# Tracing a minibinder across a stichotoxin-like protein

A tyrosine at the end of a helix, with a second tyrosine beside it, marked this site on the target, the DELTA-stichotoxin-Hcr4a-like protein from Osmerus.

Target sequence: MSNLVKAVPVSISSRSVTIQITNQTENYTLINPNVWQYSGCAHIDPTSHIKPMESKVCSFIKTMGAAAGCVGVLTYETKRLQGKGCEEILAIMFSVPFDYNLYSNWFAVGIYGHGRACNRSLFKDMYYNKENRFTRSKADSEIMYDGNVLNVKAKMPDVLNTILTLELCEEPSLISTYTSLE

Starting 63-residue minibinder: DEDEAFALNDEEKQIFQLLMEHYQVHKGLSEEQALQLLASMSNRERREMLDRLMDEDEDGFFN

Folding the sequences together gives this model.
């Protein structure tokens, strides 16, 4: 049973993203977080590990003293508890723009192959390239990326100090097939 | 000069937003100046500009 930590928005910045990651898997630990930001910086660093059935939060804020947004990517490696080999990469893109009245918040979630670096290239891919290893959406929506063995569900309100909530789950092939018959 | 339309799809708006921030914060343009500059570009040109800025920023070069 996971203990859901109730995330709260960061109040010290005029633009921020709190990311609540719930690992709803039995067989995977999230490890080795990395962050790259186009704009802003970390406020609460991602925790080094998110074990099965744990929920953890991190947060990012805009650059203080500038008319700037809070925009970037966060990754975790998904390490299977039993075994070795290829570890996939959970990737999260977040965007809270500096001019909220003209633009909306955007976000994306996806699963990349082993070795995908958390850098400018990943941000470009998730921010404006054609969706391939991720699903991207305007805020005030729920999105899902359905990988081979893991799936990711996420939502993000369209507010300046927002909370992106994400759930990582294992793909039960029978249930996944049944759900896809809609 | 009024035949330019800002009928941007969501991707184009997102690219526009990053460039607006770049020119206002890093190049010191006013909102009006940045908007006027970006409105003079096609959607393709803005995407190419953002690609170039992302690549040049890794090398430490801005023009």
């Amino acid at each position: 049973m996971s203990n859901l930590v109730k995330a709260v928005p960061v109040s010290i910045s005029s633009r921020s993203v709190t990311i609540q990651i719930t690992n709803q898997t039995e067989n995977y630990t999230l490890i080795n977080p990395n962050v790259w930001q186009y704009s802003g910086c970390a406020h609460i660093d991602p925790t080094s590990h998110i074990k099965p059935m744990e929920s953890k939060v991190c947060s990012f804020i805009k650059t203080m003293g500038a008319a700037a947004g809070c925009v970037g990517v966060l990754t975790y490696e998904t390490k299977r508890l039993q075994g070795k080999g290829c570890e996939e990469i959970l990737a999260i893109m977040f965007s809270v723009p500096f001019d909220y009245n003209l633009y909306s918040n955007w976000f994306a979630v996806g699963i990349y192959g082993h070795g995908r670096a958390c850098n400018r290239s990943l941000f470009k891919d998730m921010y404006y390239n054609k969706e391939n290893r991720f699903t991207r959406s305007k805020a005030d929506s729920e999105i899902m990326y359905d990988g081979n063995v893991l799936n990711v569900k996420a939502k993000m309100p369209d507010v300046l100090n927002t909370i992106l909530t994400l759930e990582l789950c294992e793909e039960p092939s029978l249930i996944s097939t049944y759900t896809s018959l809609e | 000069d009024e035949d330019e339309a800002f009928a941007l799809n969501d991707e184009e708006k997102q690219i526009f937003q990053l460039l607006m921030e770049h020119y206002q914060v890093h190049k010191g343009l006013s909102e009006e100046q940045a908007l006027q500059l970006l409105a003079s570009m096609s959607n393709r040109e803005r995407r190419e500009m953002l690609d170039r800025l992302m690549d040049e920023d890794e090398d430490g070069f801005f023009n």

All structures and outcomes here were computed, and none was measured. Each variant was compared with the parent sequence, meaning the best design up to that point.

(1) D51R replaced the binder's helix 3 aspartate, which salt-bridged target Lys124 and hydrogen-bonded Tyr128; E58F changed a loop residue that grazed target Arg120. Relative to the parent sequence, they weakened the predicted interaction. No reliable placement emerged, though arginine might have repelled Lys124.

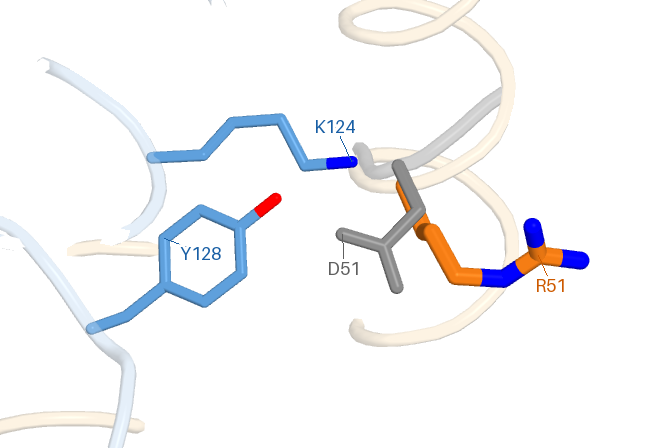
D51R overlaid on the earlier pose near Lys124 and Tyr128, with the old side chain gray, the new one orange and target residues blue. Only one of the repeated predictions is pictured each time, with dashes for its possible hydrogen bonds; the text follows the consensus of the predictions, so the two can differ.

(2) E21D and E58Q came together. On the binder's helix 1, Glu21 had hydrogen-bonded target Ser39 and the Gly69 backbone while lying against Ala68; Glu58 had skimmed Arg120. The result was a decline in predicted binding. The pose was uncertain, but aspartate may have been too short to reach both partners.

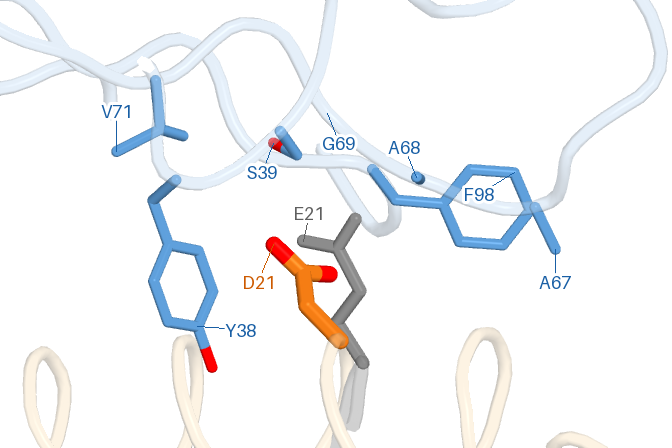
E21D near target Ser39, Ala68 and Gly69.

(3) Q14F, Q17P and M54D replaced binder residues touching, respectively, target Trp106 and Tyr127; Pro97, Tyr103 and Tyr127; and Tyr38, Arg120, Phe123 and Lys124. The modelled complex bound less tightly. Its geometry was unresolved, although proline could have disrupted helix 1 and aspartate would suit an aromatic pocket poorly.

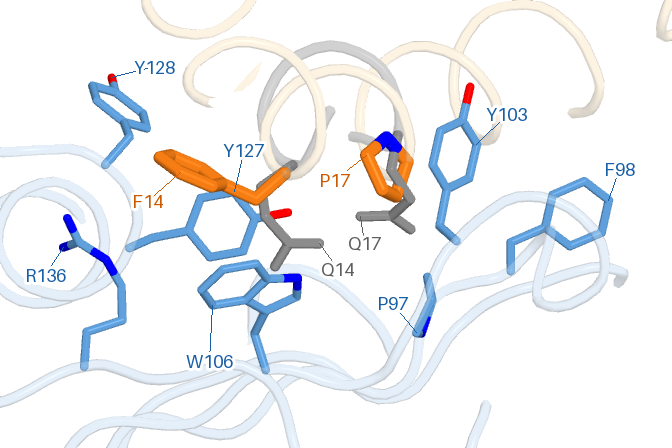
Q14F and Q17P near target Pro97, Tyr103, Trp106 and Tyr127.

(4) E21K changed the binder's partner for target Ser39 and Gly69. R47F and L50M changed two helix 3 residues resting on target Tyr128, with Arg47 also hydrogen-bonding Asn129. The variant lost predicted affinity. It had no dependable pose, and the cost could not be divided among the replacements.

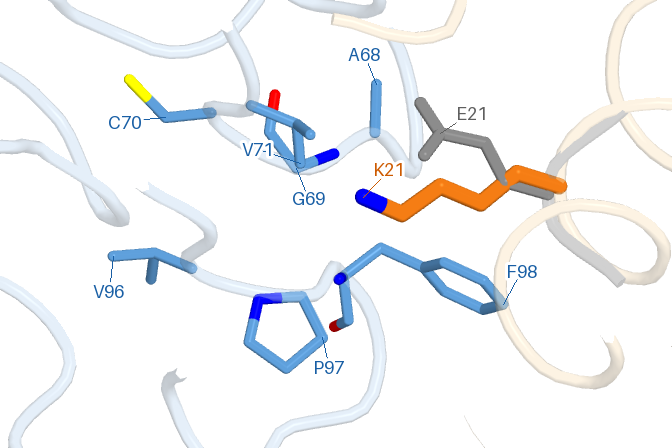
E21K overlaid on the earlier pose near target Ala68, Gly69 and Phe98.

(5) E21D returned, again shortening the side chain at target Ser39, alongside D55E and E58I. Binder Asp55 had brushed target Arg120 and Lys124, and Glu58 only Arg120. Predicted binding was weaker. The placement was unreliable, but two setbacks sharing E21D cast suspicion on it.

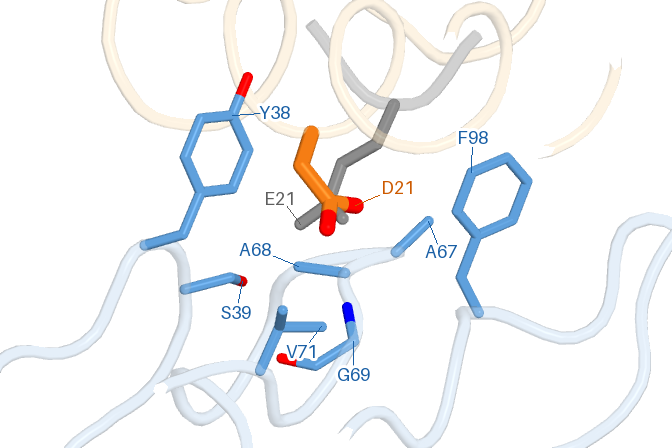
E21D beside target Tyr38, Ser39 and Gly69.

(6) K13F and M20Y altered the binder's helix 1, where Lys13 grazed target Tyr103 and Met20 leaned on Phe98; M54E altered the residue against target Tyr38 and Phe123. Together they made the computed interaction weaker than the parent's. No trustworthy structure resulted, though an acid among those rings was again a plausible liability.

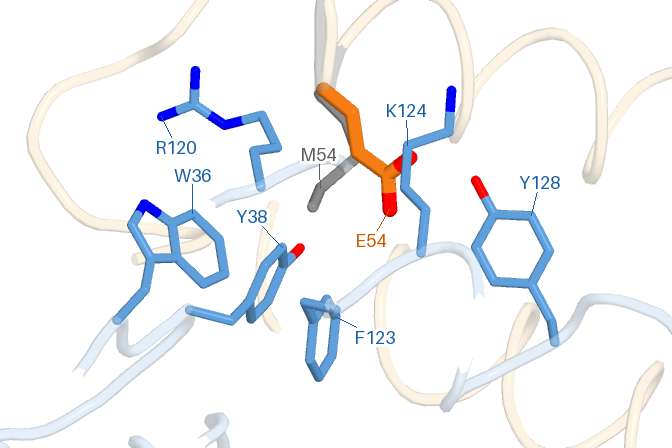
M54E overlaid on the earlier pose among target Tyr38, Arg120, Phe123 and Lys124.

(7) E11A trimmed a binder residue lying on target Tyr128, and D51E lengthened the one bonded to Lys124 and Tyr128. What followed was a drop in expected binding. The arrangement remained unclear; lost packing or a misplaced carboxylate could have been responsible.

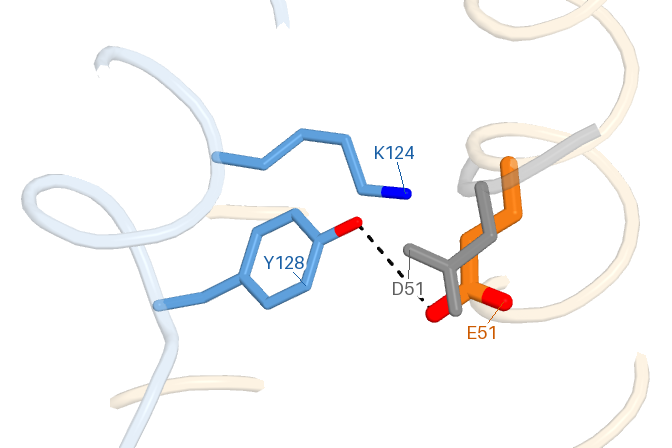
D51E near target Lys124 and Tyr128.

(8) Q14F alone replaced the binder glutamine that lay against target Trp106 and Tyr127 and made a backbone hydrogen bond to the latter. This complex was predicted to bind less tightly. It could not be placed with confidence, but a rigid ring may have been too bulky between two aromatics.

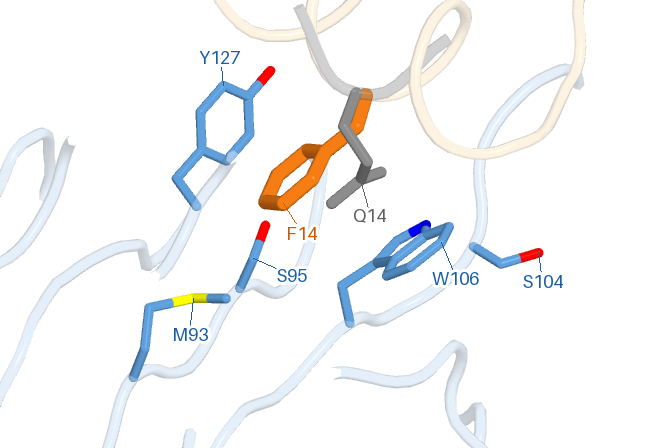
Q14F near target Trp106 and Tyr127.

(9) E21L put a hydrocarbon side chain where the binder had hydrogen-bonded target Ser39 and Gly69. The variant gave up predicted affinity. Although its pose was doubtful, leucine's inability to accept those bonds offered a likely reason.

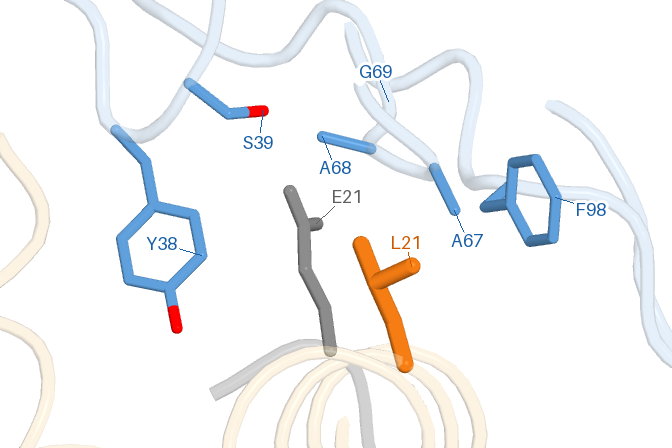
E21L near target Ser39, Ala68 and Gly69.

(10) F6Y added a hydroxyl to a binder loop residue that had no lasting contact with the target. Computed binding was stronger. Tyr6 made no persistent contact either, so the interface did not explain the gain. This variant became the parent sequence.

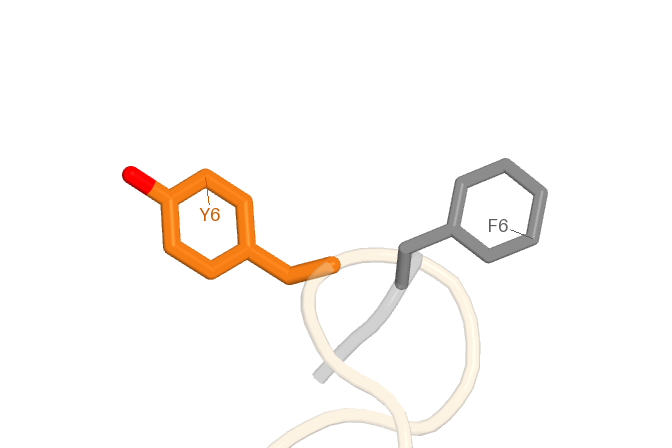
F6Y, with no target residue near enough to draw.

(11) N63S changed the binder's last residue, which had no stable hold on the target. Against the new parent, it weakened the predicted interaction. Serine also stayed clear. Elsewhere, binder Val25 lost its packing on target Ala67 and binder Asp51 settled against Tyr128, with no evident link to the replacement.

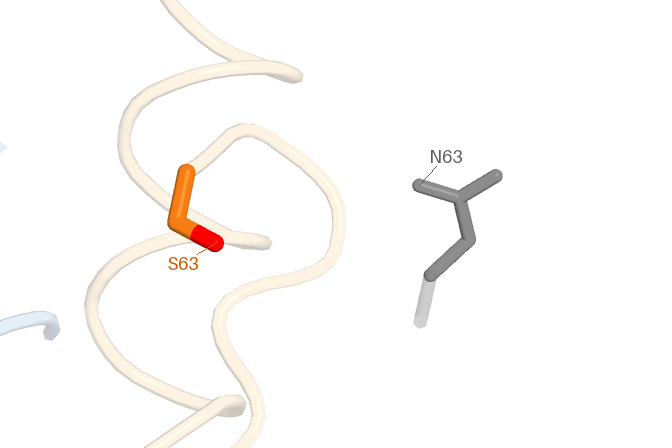
N63S, with the old binder overlaid on the new pose and no target residue within drawing range.

(12) E21G removed the binder side chain that reached target Ser39, Ala68 and Gly69. It brought a steep decline in predicted binding. No credible pose remained. Glycine presumably sacrificed both packing and hydrogen bonds, and may also have loosened the helix.

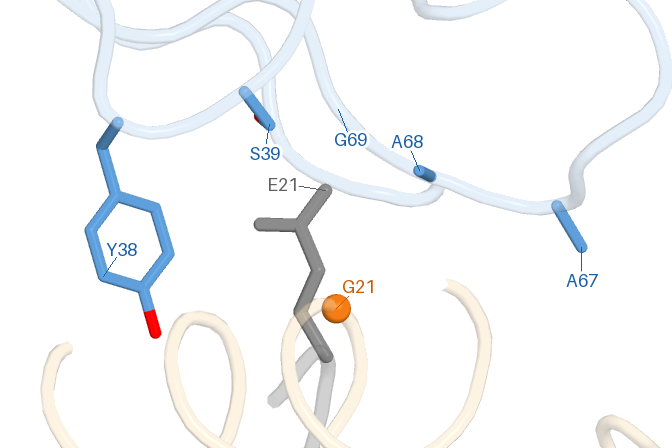
E21G near target Ser39, Ala68 and Gly69.

(13) E31R reversed a charge on the binder's helix 2, close to the likewise negative target Asp99. M54L replaced the methionine that now touched target Trp36, Tyr38, Arg120, Phe123 and Lys124. The modelled complex bound far more tightly. Arg31 salt-bridged Asp99, while Leu54 nestled against Tyr38, Phe123, Lys124 and Tyr128. Binder Gln17 also gained a hydrogen bond to target Ser95, and binder Glu56 a backbone bond to Arg120. Turning repulsion into attraction and keeping the pocket hydrophobic could both have helped, but neither was tested alone. Both were carried forward.

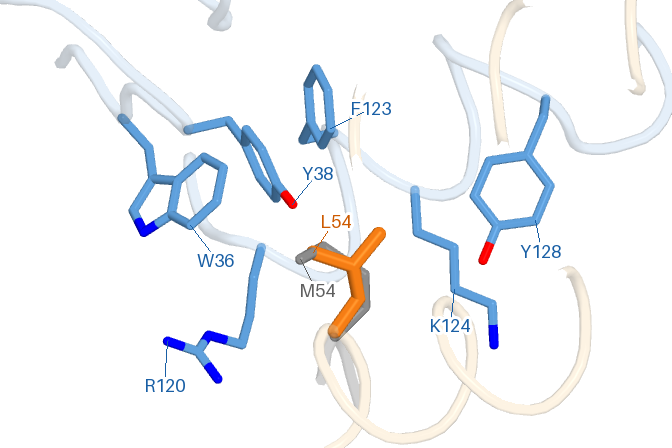
M54L among target Tyr38, Phe123, Lys124 and Tyr128.

(14) D10A and K13R changed the binder's helix 1, where Asp10 lay on target Trp106 and salt-bridged Lys138, and Lys13 rested on Tyr103. The variant lost predicted affinity. Ala10 kept only the Trp106 contact, while Arg13 exchanged Tyr103 for a hydrogen bond to the target's Leu102 backbone. That bond apparently could not repay the losses.

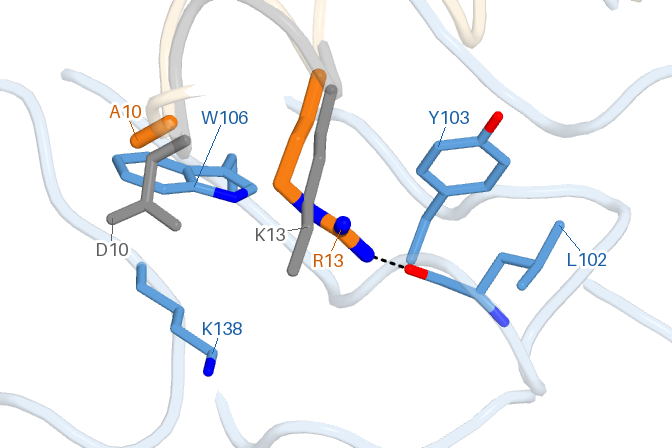
D10A and K13R near target Leu102, Tyr103, Trp106 and Lys138.

(15) A5L, Q14L and F16A came together. Binder Ala5 had no regular partner, Gln14 packed against target Trp106 and Tyr127 and hydrogen-bonded the latter, and Phe16 grazed Tyr103. Predicted binding was stronger. Leu5 reached target Leu102, and binder Tyr6 now lay against Asn101 and Leu102, hydrogen-bonding the Asn101 backbone. Leu14 retained the aromatic packing and its own backbone bond, perhaps fitting where phenylalanine had been too large; Ala16 still only skimmed Tyr103. The newly engaged loop may have contributed, though credit could not be separated. All three entered the parent sequence.

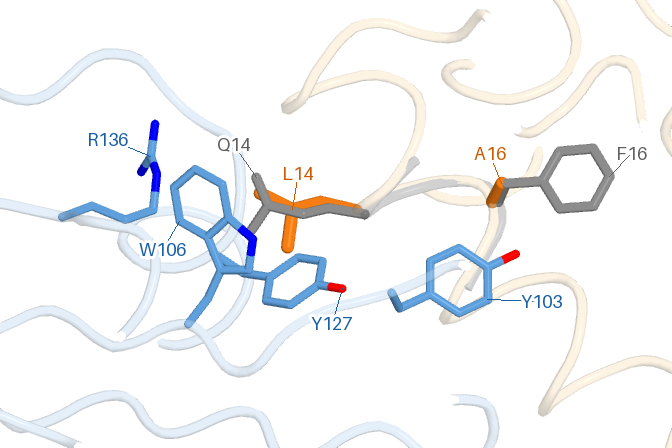
Q14L and F16A near target Tyr103, Trp106 and Tyr127.

(16) L18P replaced the binder's helix 1 leucine against target Tyr38, Val71, Phe123 and Tyr127, while E58S and F61M changed loop residues without lasting contacts. Relative to the parent, the computed interaction weakened. Pro18 kept Tyr38 and Tyr127 but lost Val71 and Phe123, and both loop positions stayed free. Binder Leu5 and Arg47 let go of target Leu102 and Asn129, respectively, although binder Asp10 gained packing on Lys138. An underfilled pocket and a strained helix were plausible causes.

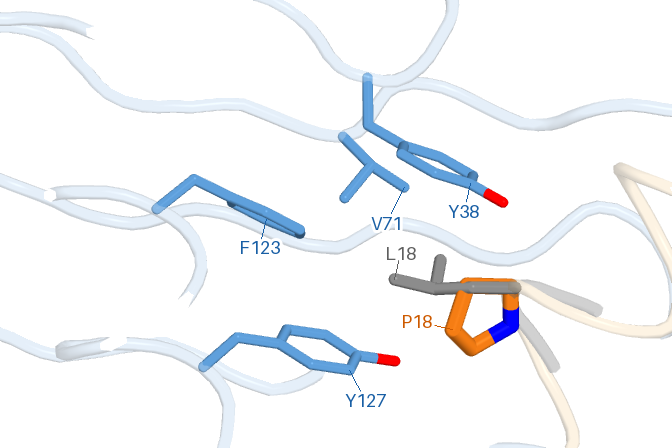
L18P among target Tyr38, Val71, Phe123 and Tyr127.

(17) F61N made a binder loop residue polar at a position with no sustained target contact. There was essentially no shift in predicted binding. Asn61 also stayed free, which probably explained the tolerance, although binder Leu54 gained a backbone hydrogen bond to target Arg120. The parent was retained.

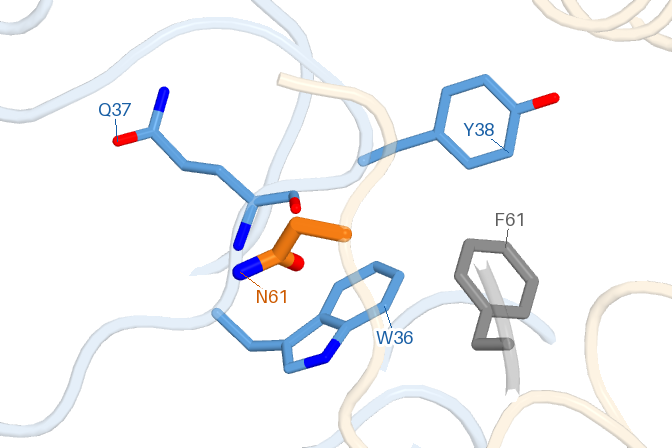
F61N, with the old binder overlaid on the new pose, near target Trp36, Gln37 and Tyr38.

(18) Q24Y, D57Y and E58D changed the binder's helix 1 contact with target Ala67, a loop residue brushing Arg120, and its unengaged neighbor. The complex was predicted to bind far less tightly. Tyr24 kept Ala67 and added target Phe98, Tyr57 had no lasting partner, and Asp58 packed against and salt-bridged Arg120. These apparently favorable additions did not explain the loss.

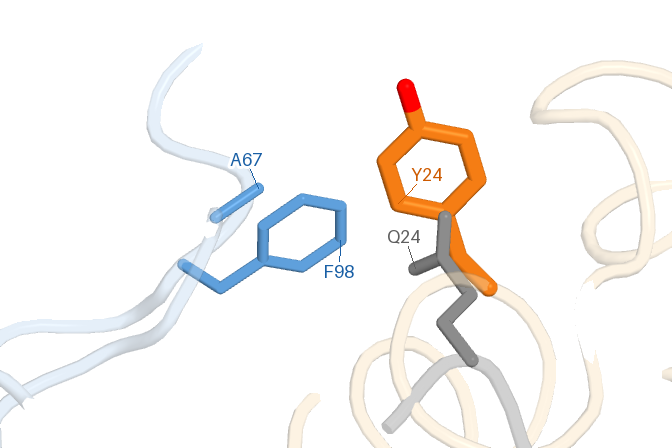
Q24Y near target Ala67 and Phe98.

The best design was variant 15, carrying A5L, F6Y, Q14L, F16A, E31R and M54L. Its interface was modelled with confidence, and its predicted binding was far stronger than that of the starting design.

Final sequence: DEDELYALNDEEKLIAQLLMEHYQVHKGLSREQALQLLASMSNRERREMLDRLLDEDEDGFFN

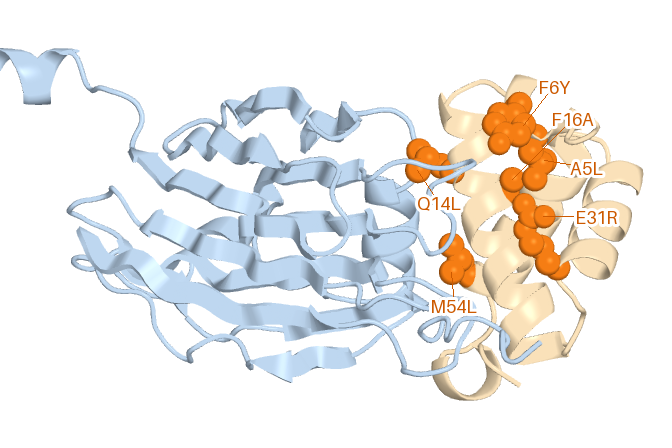
The final complex, with the target pale blue, the binder pale orange and side chains differing from the start as orange spheres.

The predictions favored aliphatic side chains against this target's aromatic surface: binder Leu14 at Trp106 and Tyr127, Leu18 and Leu54 at Tyr38 and Phe123, and Ile15 and Leu50 at Tyr128. The binder's Leu5 and Tyr6 extended the interface to target Leu102. Around this core, the predictions favored matched polar partners: binder Glu21 for Ser39 and Gly69, Gln17 for Ser95, Arg47 for Asn129, Arg31 for Asp99, Asp10 for Lys138, and Asp51 and Asp55 for Lys124.

The clearest things to avoid, each tested alone, were leucine or glycine at binder position 21 and phenylalanine at 14. Prolines in helix 1, acids at 54 and replacements of Asp51 also accompanied weaker predicted binding, but only in combinations, so those cautions were less certain.